# Reading an antibody interface on the ATP synthase epsilon chain

Target, the ATP synthase epsilon chain from Bacteroidales (possibly one domain of it): MLQLVIVSPSGVVSRTAVEKVSFPGEMGAFTVLQGHAPLVSGLVRGEIVYAADGREERVGIVGGFVKVCRDEVEACVEIDAAKN

Starting antibody, heavy-chain and light-chain variable domains: VH: EVQLVESGGGLVQPGGSLRLSCAASGYTFSTYMIHWVRQAPGKGLEWIGGIVIQIDAPIFSPKFKGRFTISADTSKNTAYLQMNSLRAEDTAVYYCARSELFKAMDYWGQGTLVTVSS VL: DIQMTQSPSSLSASVGDRVTITCRASSSSINSYLHWYQQKPGKAPKLLIYSTSKLQSGVPSRFSGSRSGTDFTLTISSLQPEDFATYYCQQNYFTTFPYTFGQGTKVEIK

Predicted starting complex, target first:
């Protein structure tokens, strides 16, 4: 399981264990799975998508950054209030 | 009062290394970015990179990737610029500055001089 | 890279003059992510204007910023003795690196 944390300037948006998570990356959308190589990527406007308890969750963002290392996935984002 | 204080500048030979520190006070360190910006004598400002401290994620100008690294120690409210393989053209005043995510650099330190010379 | 081209590179003016400095972005994608800084000799830069037109706290109202397309303008409505400095524009459009400064505009006493 990946350990996903999404934070914004106003606090923690999500903290959960997931099998995969997709990001709107600066070079295109990408998905993180267990064993993913270390990565720091910029994020563009779009949605972070992950599954929790069999439900698809979507977090609308204006932009941000994500760091992936040893199955820890940490994103610092600006939330898109219009989509959430 | 927000303050940023750079230290660690000095004289270094070409090919050498130097670590700069940026000590922050007067605000919640972890919720801001720290940027490094340099200015060669008589020249303009050049962004080197920064760090999204909340997630410990450095970002860089492609020009400096591989030679410079940026880190932070939240227990000391301090960011660092590690400079390796220094060249004469790296001679500059090095500033640190803070910003919110995707916002302007609202507070700057007074800079520390790095001189790379034989 | 998004290039920021300032004009003029330097100017001479008298106290009381209206001064206009232009910064042209090489890409329209930067939107309002354009900021202006003032730097006096031997000192760190100081933020004046952020997000194109917003005045930083403590900055006198004689400073203003505006945009027309890819042209951004810093205006000093009535130049004061303390305004003789070098001015830089800077863009920080999200994850498009590097963040870049204009080459600077030196404002000198005539």
């Amino acid at each position: 399981m990946l350990q996903l944390v999404i934070v914004s300037p106003s606090g923690v948006v999500s903290r959960t264990a997931v099998e995969k998570v997709s990001f709107p990356g600066e070079m295109g959308a990408f998905t993180v799975l267990q064993g993913h190589a270390p990565l720091v990527s910029g994020l563009v406007r779009g949605e972070i998508v992950y599954a929790a308890d069999g439900r698809e969750e979507r977090v609308g963002i204006v932009g941000g950054f994500v760091k992936v290392c040893r199955d820890e996935v940490e994103a610092c984002v600006e939330i898109d209030a219009a989509k959430n | 009062e927000v303050q940023l204080v750079e230290s660690g500048g000095g004289l270094v030979q070409p090919g050498g290394s130097l670590r700069l520190s940026c000590a922050a006070s007067g605000y919640t360190f972890s919720t801001y970015m720290i940027h490094w910006v340099r200015q060669a004598p008589g020249k303009g400002l050049e962004w080197i990179g920064g760090i999204v401290i909340q997630i410990d994620a450095p970002i860089f100008s492609p020009k400096f990737k591989g030679r410079f690294t940026i880190s932070a120690d939240t227990s000391k409210n301090t960011a660092y610029l590690q400079m390796n393989s220094l060249r004469a053209e790296d001679t500059a005043v090095y500033y640190c500055a803070r910003s919110e995510l995707f916002k302007a650099m609202d507070y700057w330190g007074q800079g520390t001089l790095v001189t790379v010379s034989s | 890279d998004i290039q920021m081209t300032q004009s003029p590179s330097s100017l001479s003016a008298s106290v009381g003059d209206r001064v206009t400095i232009t910064c042209r972005a090489s890409s329209s994608s930067i939107n309002s992510y354009l900021h202006w800084y003032q730097q006096k000799p031997g000192k760190a830069p100081k933020l004046l204007i952020y997000s194109t037109s917003k005045l930083q706290s403590g900055v006198p109202s004689r400073f203003s910023g505006s945009r027309s397309g890819t042209d951004f303008t810093l205006t000093i409505s009535s130049l004061q003795p303390e305004d003789f400095a070098t001015y830089y524009c800077q863009q920080n459009y999200f994850t498009t690196f590097p963040y870049t400064f204009g080459q600077g505009t030196k404002v000198e006493i005539k």

Residues are numbered straight along each chain as shown, not by an antibody numbering scheme. Every structure and outcome here is a prediction model's opinion of the interface, not a laboratory measurement, and whether any of these designs really binds is unknown.

What does the antibody face? The epsilon chain is part of the rotating central stalk of ATP synthase. The site lies mostly on strands and is largely nonpolar, with target V5, V7, V12, V40, L43, V62, F65, C76 and V77 offering greasy surface. Charged target residues R15, K67, E74 and E78 are set among them.

How does the starting design meet it? In the model, heavy-chain V52, I55 and I59, from the second heavy-chain loop (CDR-H2), gather around target F65, with V52 and I55 also reaching C76. In the same loop, Q54 touches V7 and D56 forms a salt bridge with K67. From the third heavy-chain loop (CDR-H3), L101 covers F65, C76 and V77, while F102 lies over G63, G64 and F65. The third light-chain loop (CDR-L3) adds F94 against V62, T95 with a hydrogen bond to E26, and F97 against F65.

## Heavy-chain I55→N

What happens when I55 in CDR-H2, which rests against target F65, E74 and C76, becomes asparagine?

The change is predicted to be deleterious, and the current lead stays as it is. With N55 the model no longer settles on a placement it trusts, so no new contacts can be read. A likely reason is that a small polar side chain is a poor replacement for a greasy one beside F65 and C76.

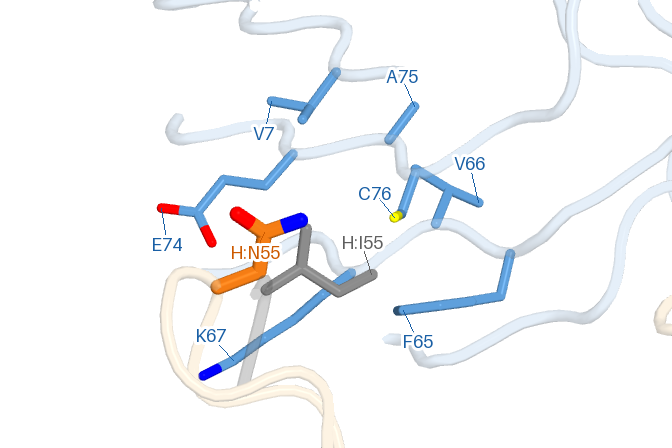
Close-up of heavy-chain I55→N, with the old side chain in gray, the new one in orange and target residues including F65, E74 and C76 in blue. In every panel, a dashed line is a polar contact in that particular model; only those that persist from model to model count as bonds in the text.

## Heavy-chain I55→L

Can leucine, which is just as greasy and has the same number of atoms, take over from I55 against F65, E74 and C76?

The modelled interface deteriorates, so isoleucine remains. Again there is no dependable pose from which to read contacts for L55. Since size and polarity hardly differ, the shape of the side chain probably matters here: isoleucine branches closer to the backbone than leucine does.

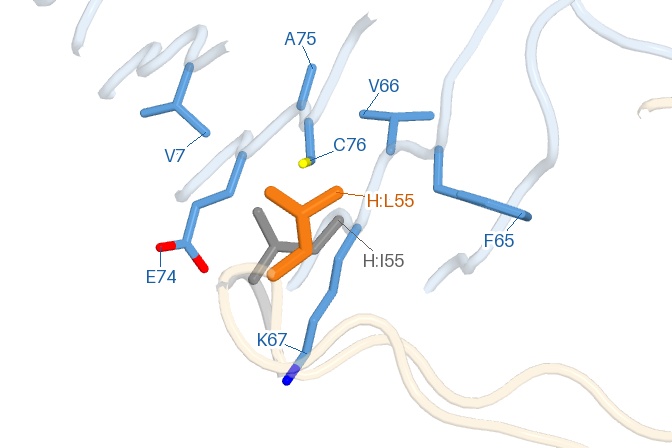
Close-up of heavy-chain I55→L, the variant laid onto the earlier design's pose, near target F65, E74 and C76.

## Heavy-chain I55→Q

What if the residue touching F65, E74 and C76 is glutamine, longer than asparagine but still polar?

This variant ranks lower than the current lead, which is kept. The model is unsure where the antibody sits, and Q55 has no reliable contacts to report. The extra length does not rescue the polar side chain, which fits the idea that this spot favors a nonpolar one.

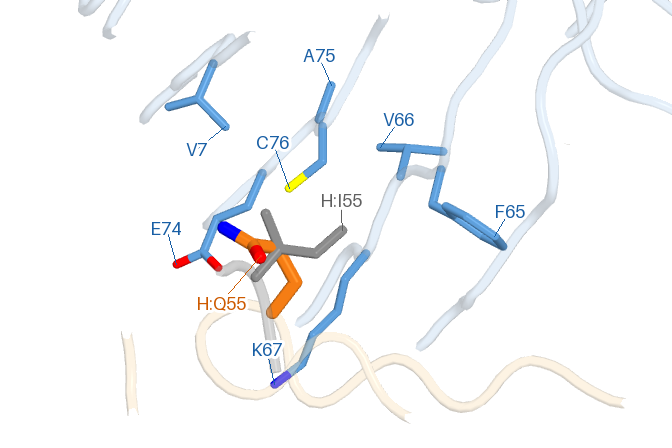
Close-up of heavy-chain I55→Q, with target residues including F65, K67, E74 and C76.

## Heavy-chain I55→K

Target E74 is negatively charged and lies next to I55, along with F65 and C76. What does a positively charged lysine do there?

It is predicted to diminish binding, and I55 stays in the current lead. No trustworthy placement emerges, so a K55 pairing with E74 cannot be claimed. Placing a charge where nonpolar contact was made probably costs more than the nearby glutamate can repay.

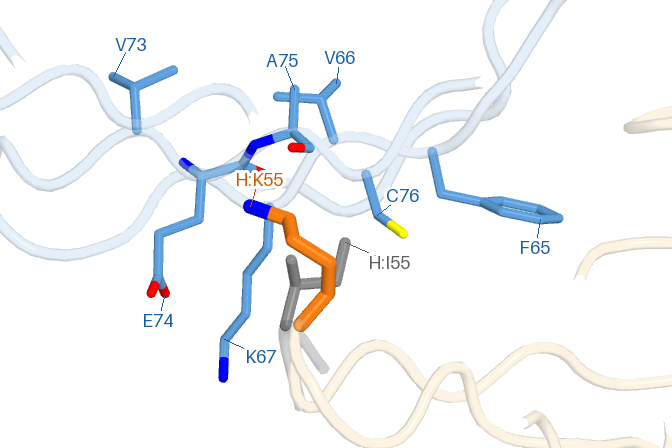
Close-up of heavy-chain I55→K, the variant laid onto the earlier design's pose, near target F65, K67, E74 and C76.

## Heavy-chain F102→D

In CDR-H3, F102 lies over target G63, G64 and F65. What if that aromatic ring gives way to a short, negatively charged aspartate?

The change is predicted to be damaging and is not carried forward. The model loses confidence in the pose, leaving no contacts for D102. The likely cause is the loss of a large aromatic surface beside F65, replaced by a charge with no evident partner among the residues F102 touched.

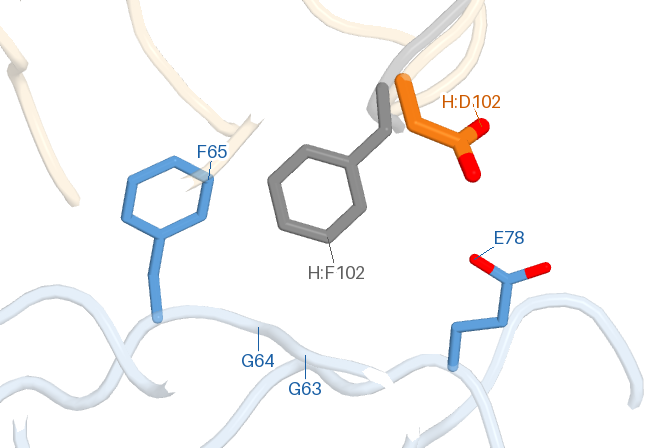
Close-up of heavy-chain F102→D, the variant laid onto the earlier design's pose, near target G63, G64, F65 and E78.

## Light-chain Y99→I

Y99 sits in CDR-L3 and only grazes target F65. Does it matter if it becomes isoleucine?

The change is predicted to be neutral, so the current lead is left unchanged. I99 makes no lasting contact with the target, while light-chain T95 now rests against E26. A residue that contributes little contact probably has little to lose.

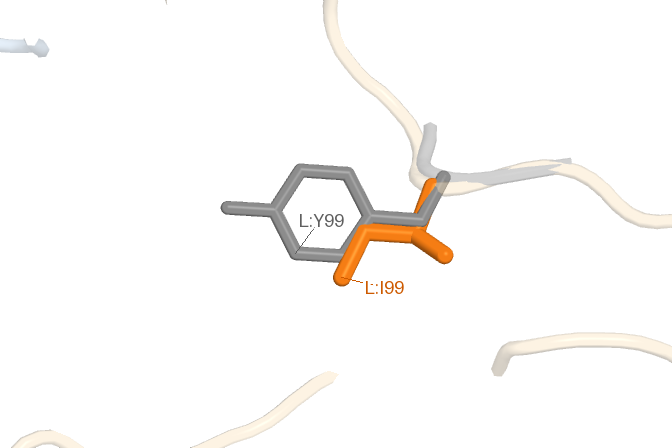
Close-up of light-chain Y99→I, the old binder laid onto the new pose, with no target residue close enough to be drawn.

## Heavy-chain L101→Y

L101 in CDR-H3 covers target F65, C76 and V77. How does the larger, aromatic tyrosine do in its place?

It is predicted to be tolerated, ranking level with the current lead, which keeps its leucine. Y101 touches P9 and C76 but gives up F65 and V77. One set of contacts seems to be traded for another, and tyrosine still has plenty of nonpolar surface to offer.

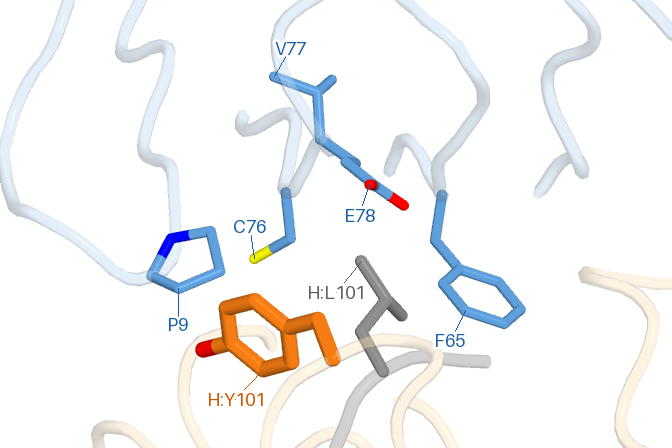
Close-up of heavy-chain L101→Y, with target residues including P9, F65, C76 and V77.

## Heavy-chain A57→M

A57 in CDR-H2 has a tiny side chain that just brushes target V40 and K67. What does a long, flexible methionine do there?

The modelled interface improves, and M57 joins the current lead. The new side chain lies against F65 and K67. The likely gain is reach: methionine has far more nonpolar surface than alanine, enough to cover the ring of F65 and the greasy part of the lysine.

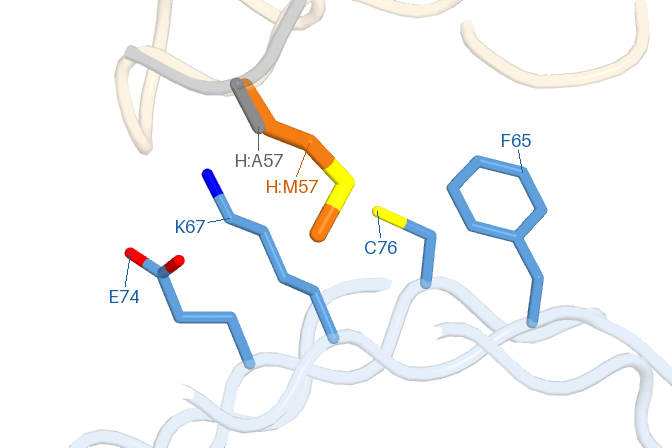
Close-up of heavy-chain A57→M, the old binder laid onto the new pose, near target F65, K67, E74 and C76.

## Heavy-chain L101→G

In the current lead, L101 touches target V7, S8, P9 and C76, a somewhat different set from before. What if glycine removes its side chain altogether?

Predicted binding drops sharply, and L101 is retained. The model finds no placement it can stand behind. Glycine has no side chain to cover this mostly nonpolar patch, and it also makes the loop more flexible; either could contribute.

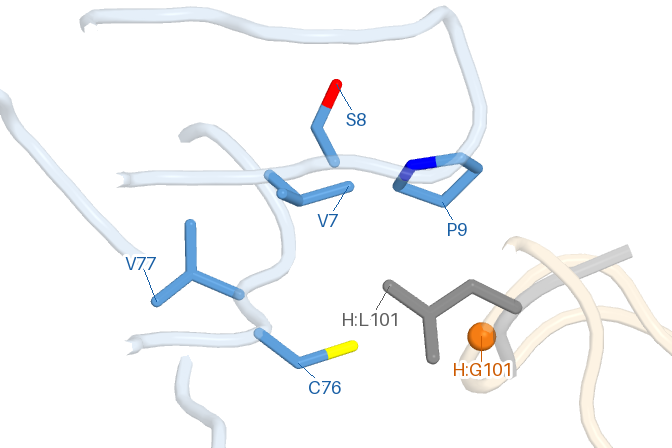
Close-up of heavy-chain L101→G, with target residues V7, S8, P9, C76 and V77.

## Heavy-chain I55→K, again

With M57 in place, I55 now rests against target V7 instead of F65, E74 and C76. Does lysine fare differently in this new setting?

It ranks far lower than the current lead, which keeps isoleucine. Once more the pose is too uncertain to give contacts for K55. A charged side chain is a poor match for a valine, so the earlier inference about greasy contact at this position still fits.

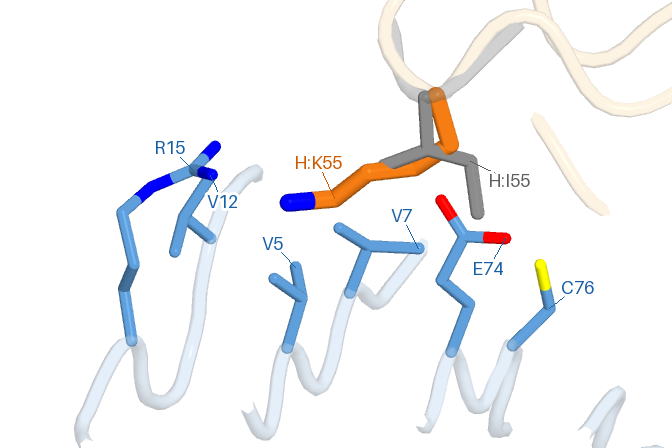
Close-up of heavy-chain I55→K, the variant laid onto the earlier design's pose, near target V5, V7, V12, R15 and E74.

## Heavy-chain K103→R

K103 in CDR-H3 merely skims target P9. What changes if this lysine becomes arginine, which is also positively charged but larger?

The change is predicted to be advantageous, and R103 enters the current lead. It rests against P9 and forms a salt bridge with E78. Elsewhere, heavy-chain I55 gains contact with V5, while F102 lets go of P9. Both side chains carry a positive charge, so the benefit probably comes from arginine's greater size, which lets it touch P9 and pair with E78 together.

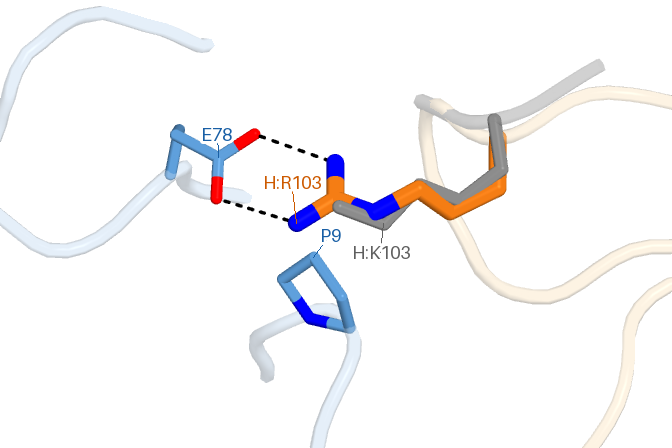
Close-up of heavy-chain K103→R, with target residues P9 and E78.

## Heavy-chain F102→L

F102 now covers target F65, C76, V77 and E78. Is leucine, nonpolar but smaller and without a ring, enough?

The modelled interface deteriorates badly, so F102 stays. L102 touches G64, F65 and E78 but misses C76 and V77. Heavy-chain I55 also loses V5, and light-chain F94 loses E78. Being greasy does not seem sufficient here; the breadth of the aromatic ring is probably what leucine cannot supply.

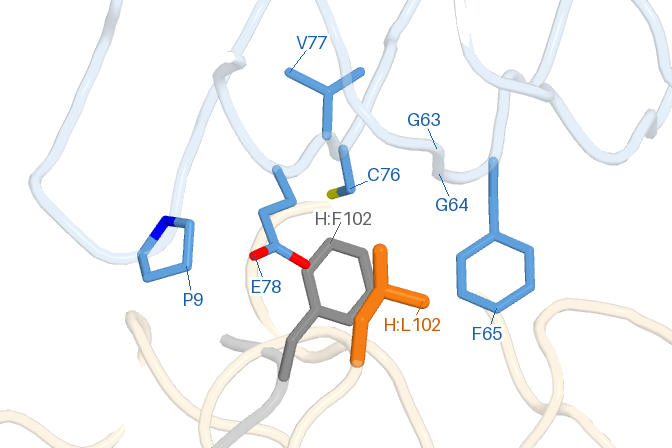
Close-up of heavy-chain F102→L, with target residues including G64, F65, C76, V77 and E78.

## Light-chain I30→E

I30 lies in the first light-chain loop (CDR-L1) and has no lasting contact with the target. What follows from making it a negatively charged glutamate?

This variant ranks higher, and E30 is carried forward in the current lead. Yet E30 has no lasting target contact either, and two others disappear: light-chain F94 with G64, and T95 with G42. The contacts do not explain the gain, so it is best treated as an unexplained prediction.

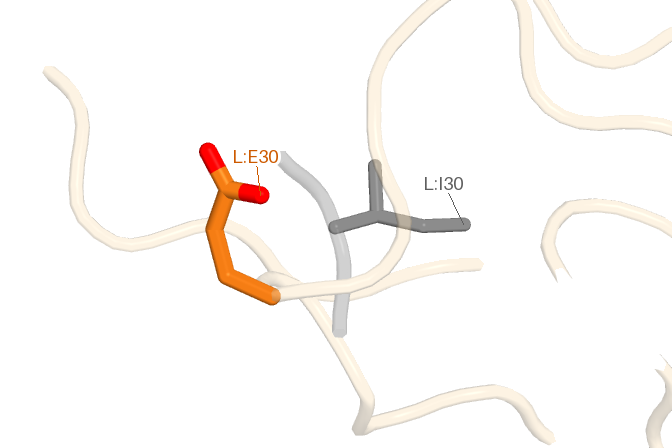
Close-up of light-chain I30→E, the old binder laid onto the new pose, with no target residue close enough to be drawn.

## Light-chain F94→L

F94 in CDR-L3 rests against target V62, G63 and E78. Can the smaller leucine do the same job?

The change is predicted to be deleterious, and phenylalanine is kept. L94 touches the same three residues, so the list of contacts does not account for the drop. Leucine's smaller, ringless side chain may simply cover them less fully.

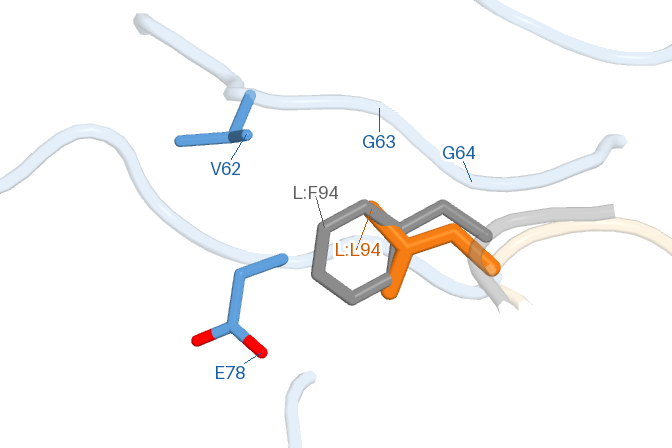
Close-up of light-chain F94→L, with target residues V62, G63, G64 and E78.

## Heavy-chain I55→M

I55 now sits against target V5 and V7. Methionine is also nonpolar, but longer and unbranched. Can it stand in?

It is predicted to be strongly damaging, and I55 remains in the current lead. M55 lands on V66, K67, E74 and C76, and its backbone forms a hydrogen bond to K67. Light-chain T95 gains F65, but heavy-chain M57 loses K67, and L101 loses V7 and S8. More contacts at position 55 do not make a better interface; the longer side chain probably fits only at its neighbours' expense.

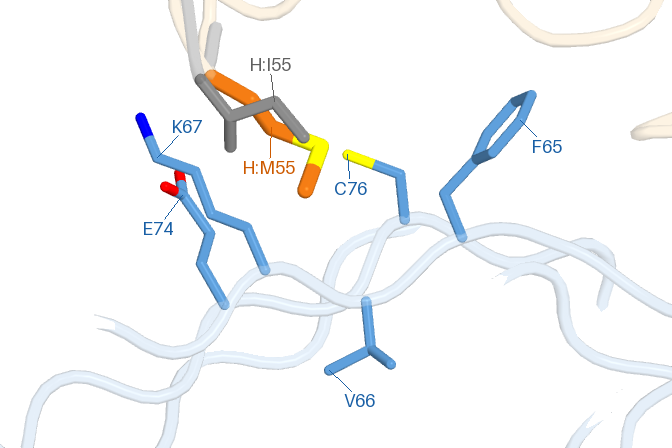
Close-up of heavy-chain I55→M, the old binder laid onto the new pose, near target F65, V66, K67, E74 and C76.

## The best design

Which design comes out ahead? It is the one carrying heavy-chain A57→M and K103→R with light-chain I30→E, and it is predicted to rank far above the starting antibody.

Best design overall, heavy-chain and light-chain variable domains: VH: EVQLVESGGGLVQPGGSLRLSCAASGYTFSTYMIHWVRQAPGKGLEWIGGIVIQIDMPIFSPKFKGRFTISADTSKNTAYLQMNSLRAEDTAVYYCARSELFRAMDYWGQGTLVTVSS VL: DIQMTQSPSSLSASVGDRVTITCRASSSSENSYLHWYQQKPGKAPKLLIYSTSKLQSGVPSRFSGSRSGTDFTLTISSLQPEDFATYYCQQNYFTTFPYTFGQGTKVEIK

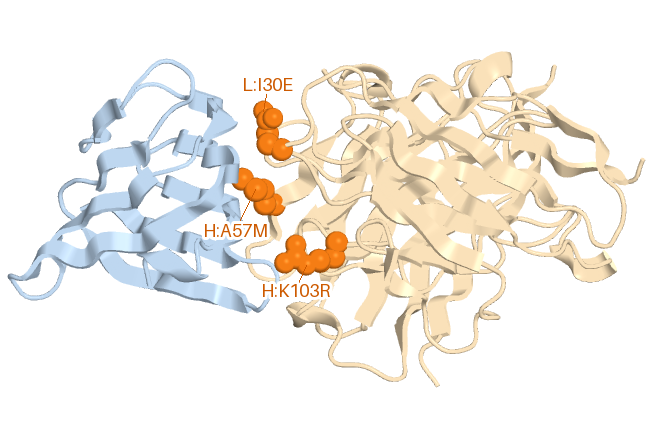
The whole final complex, with the target in pale blue, the binder in pale orange and the side chains that differ from the start as orange spheres.

## What this target wants from a binder

Which positions carry the interface? In the final model, heavy-chain I55 covers target V5 and V7, M57 spans F65, K67, E74 and C76, L101 meets V7, S8 and C76, and F102 covers F65, C76 and V77. R103 touches P9 and pairs with E78. On the light chain, F94 rests against V62, G63 and E78, while Y33 forms a hydrogen bond to E78.

What kind of side chain does each need? The predictions favor isoleucine at heavy-chain 55, where polar, charged and even other nonpolar side chains all rank lower. They favor a broad aromatic at heavy-chain 102 and phenylalanine over leucine at light-chain 94. Heavy-chain 101 appears to need a sizeable side chain: tyrosine matches leucine in the starting setting, whereas glycine does badly in a later one. At heavy-chain 57, long and nonpolar beats tiny, and at 103 arginine beats lysine, though each rests on a single comparison.

What is best avoided? The predictions disfavor polar or charged groups in the greasy center of the site, and trimming the large side chains that cover it. They favor placing positive charge at the edge, where E78 can pair with it. Light-chain 99 looks tolerant of isoleucine, and glutamate at light-chain 30 helps for reasons the contacts do not reveal, so neither supports a firm rule.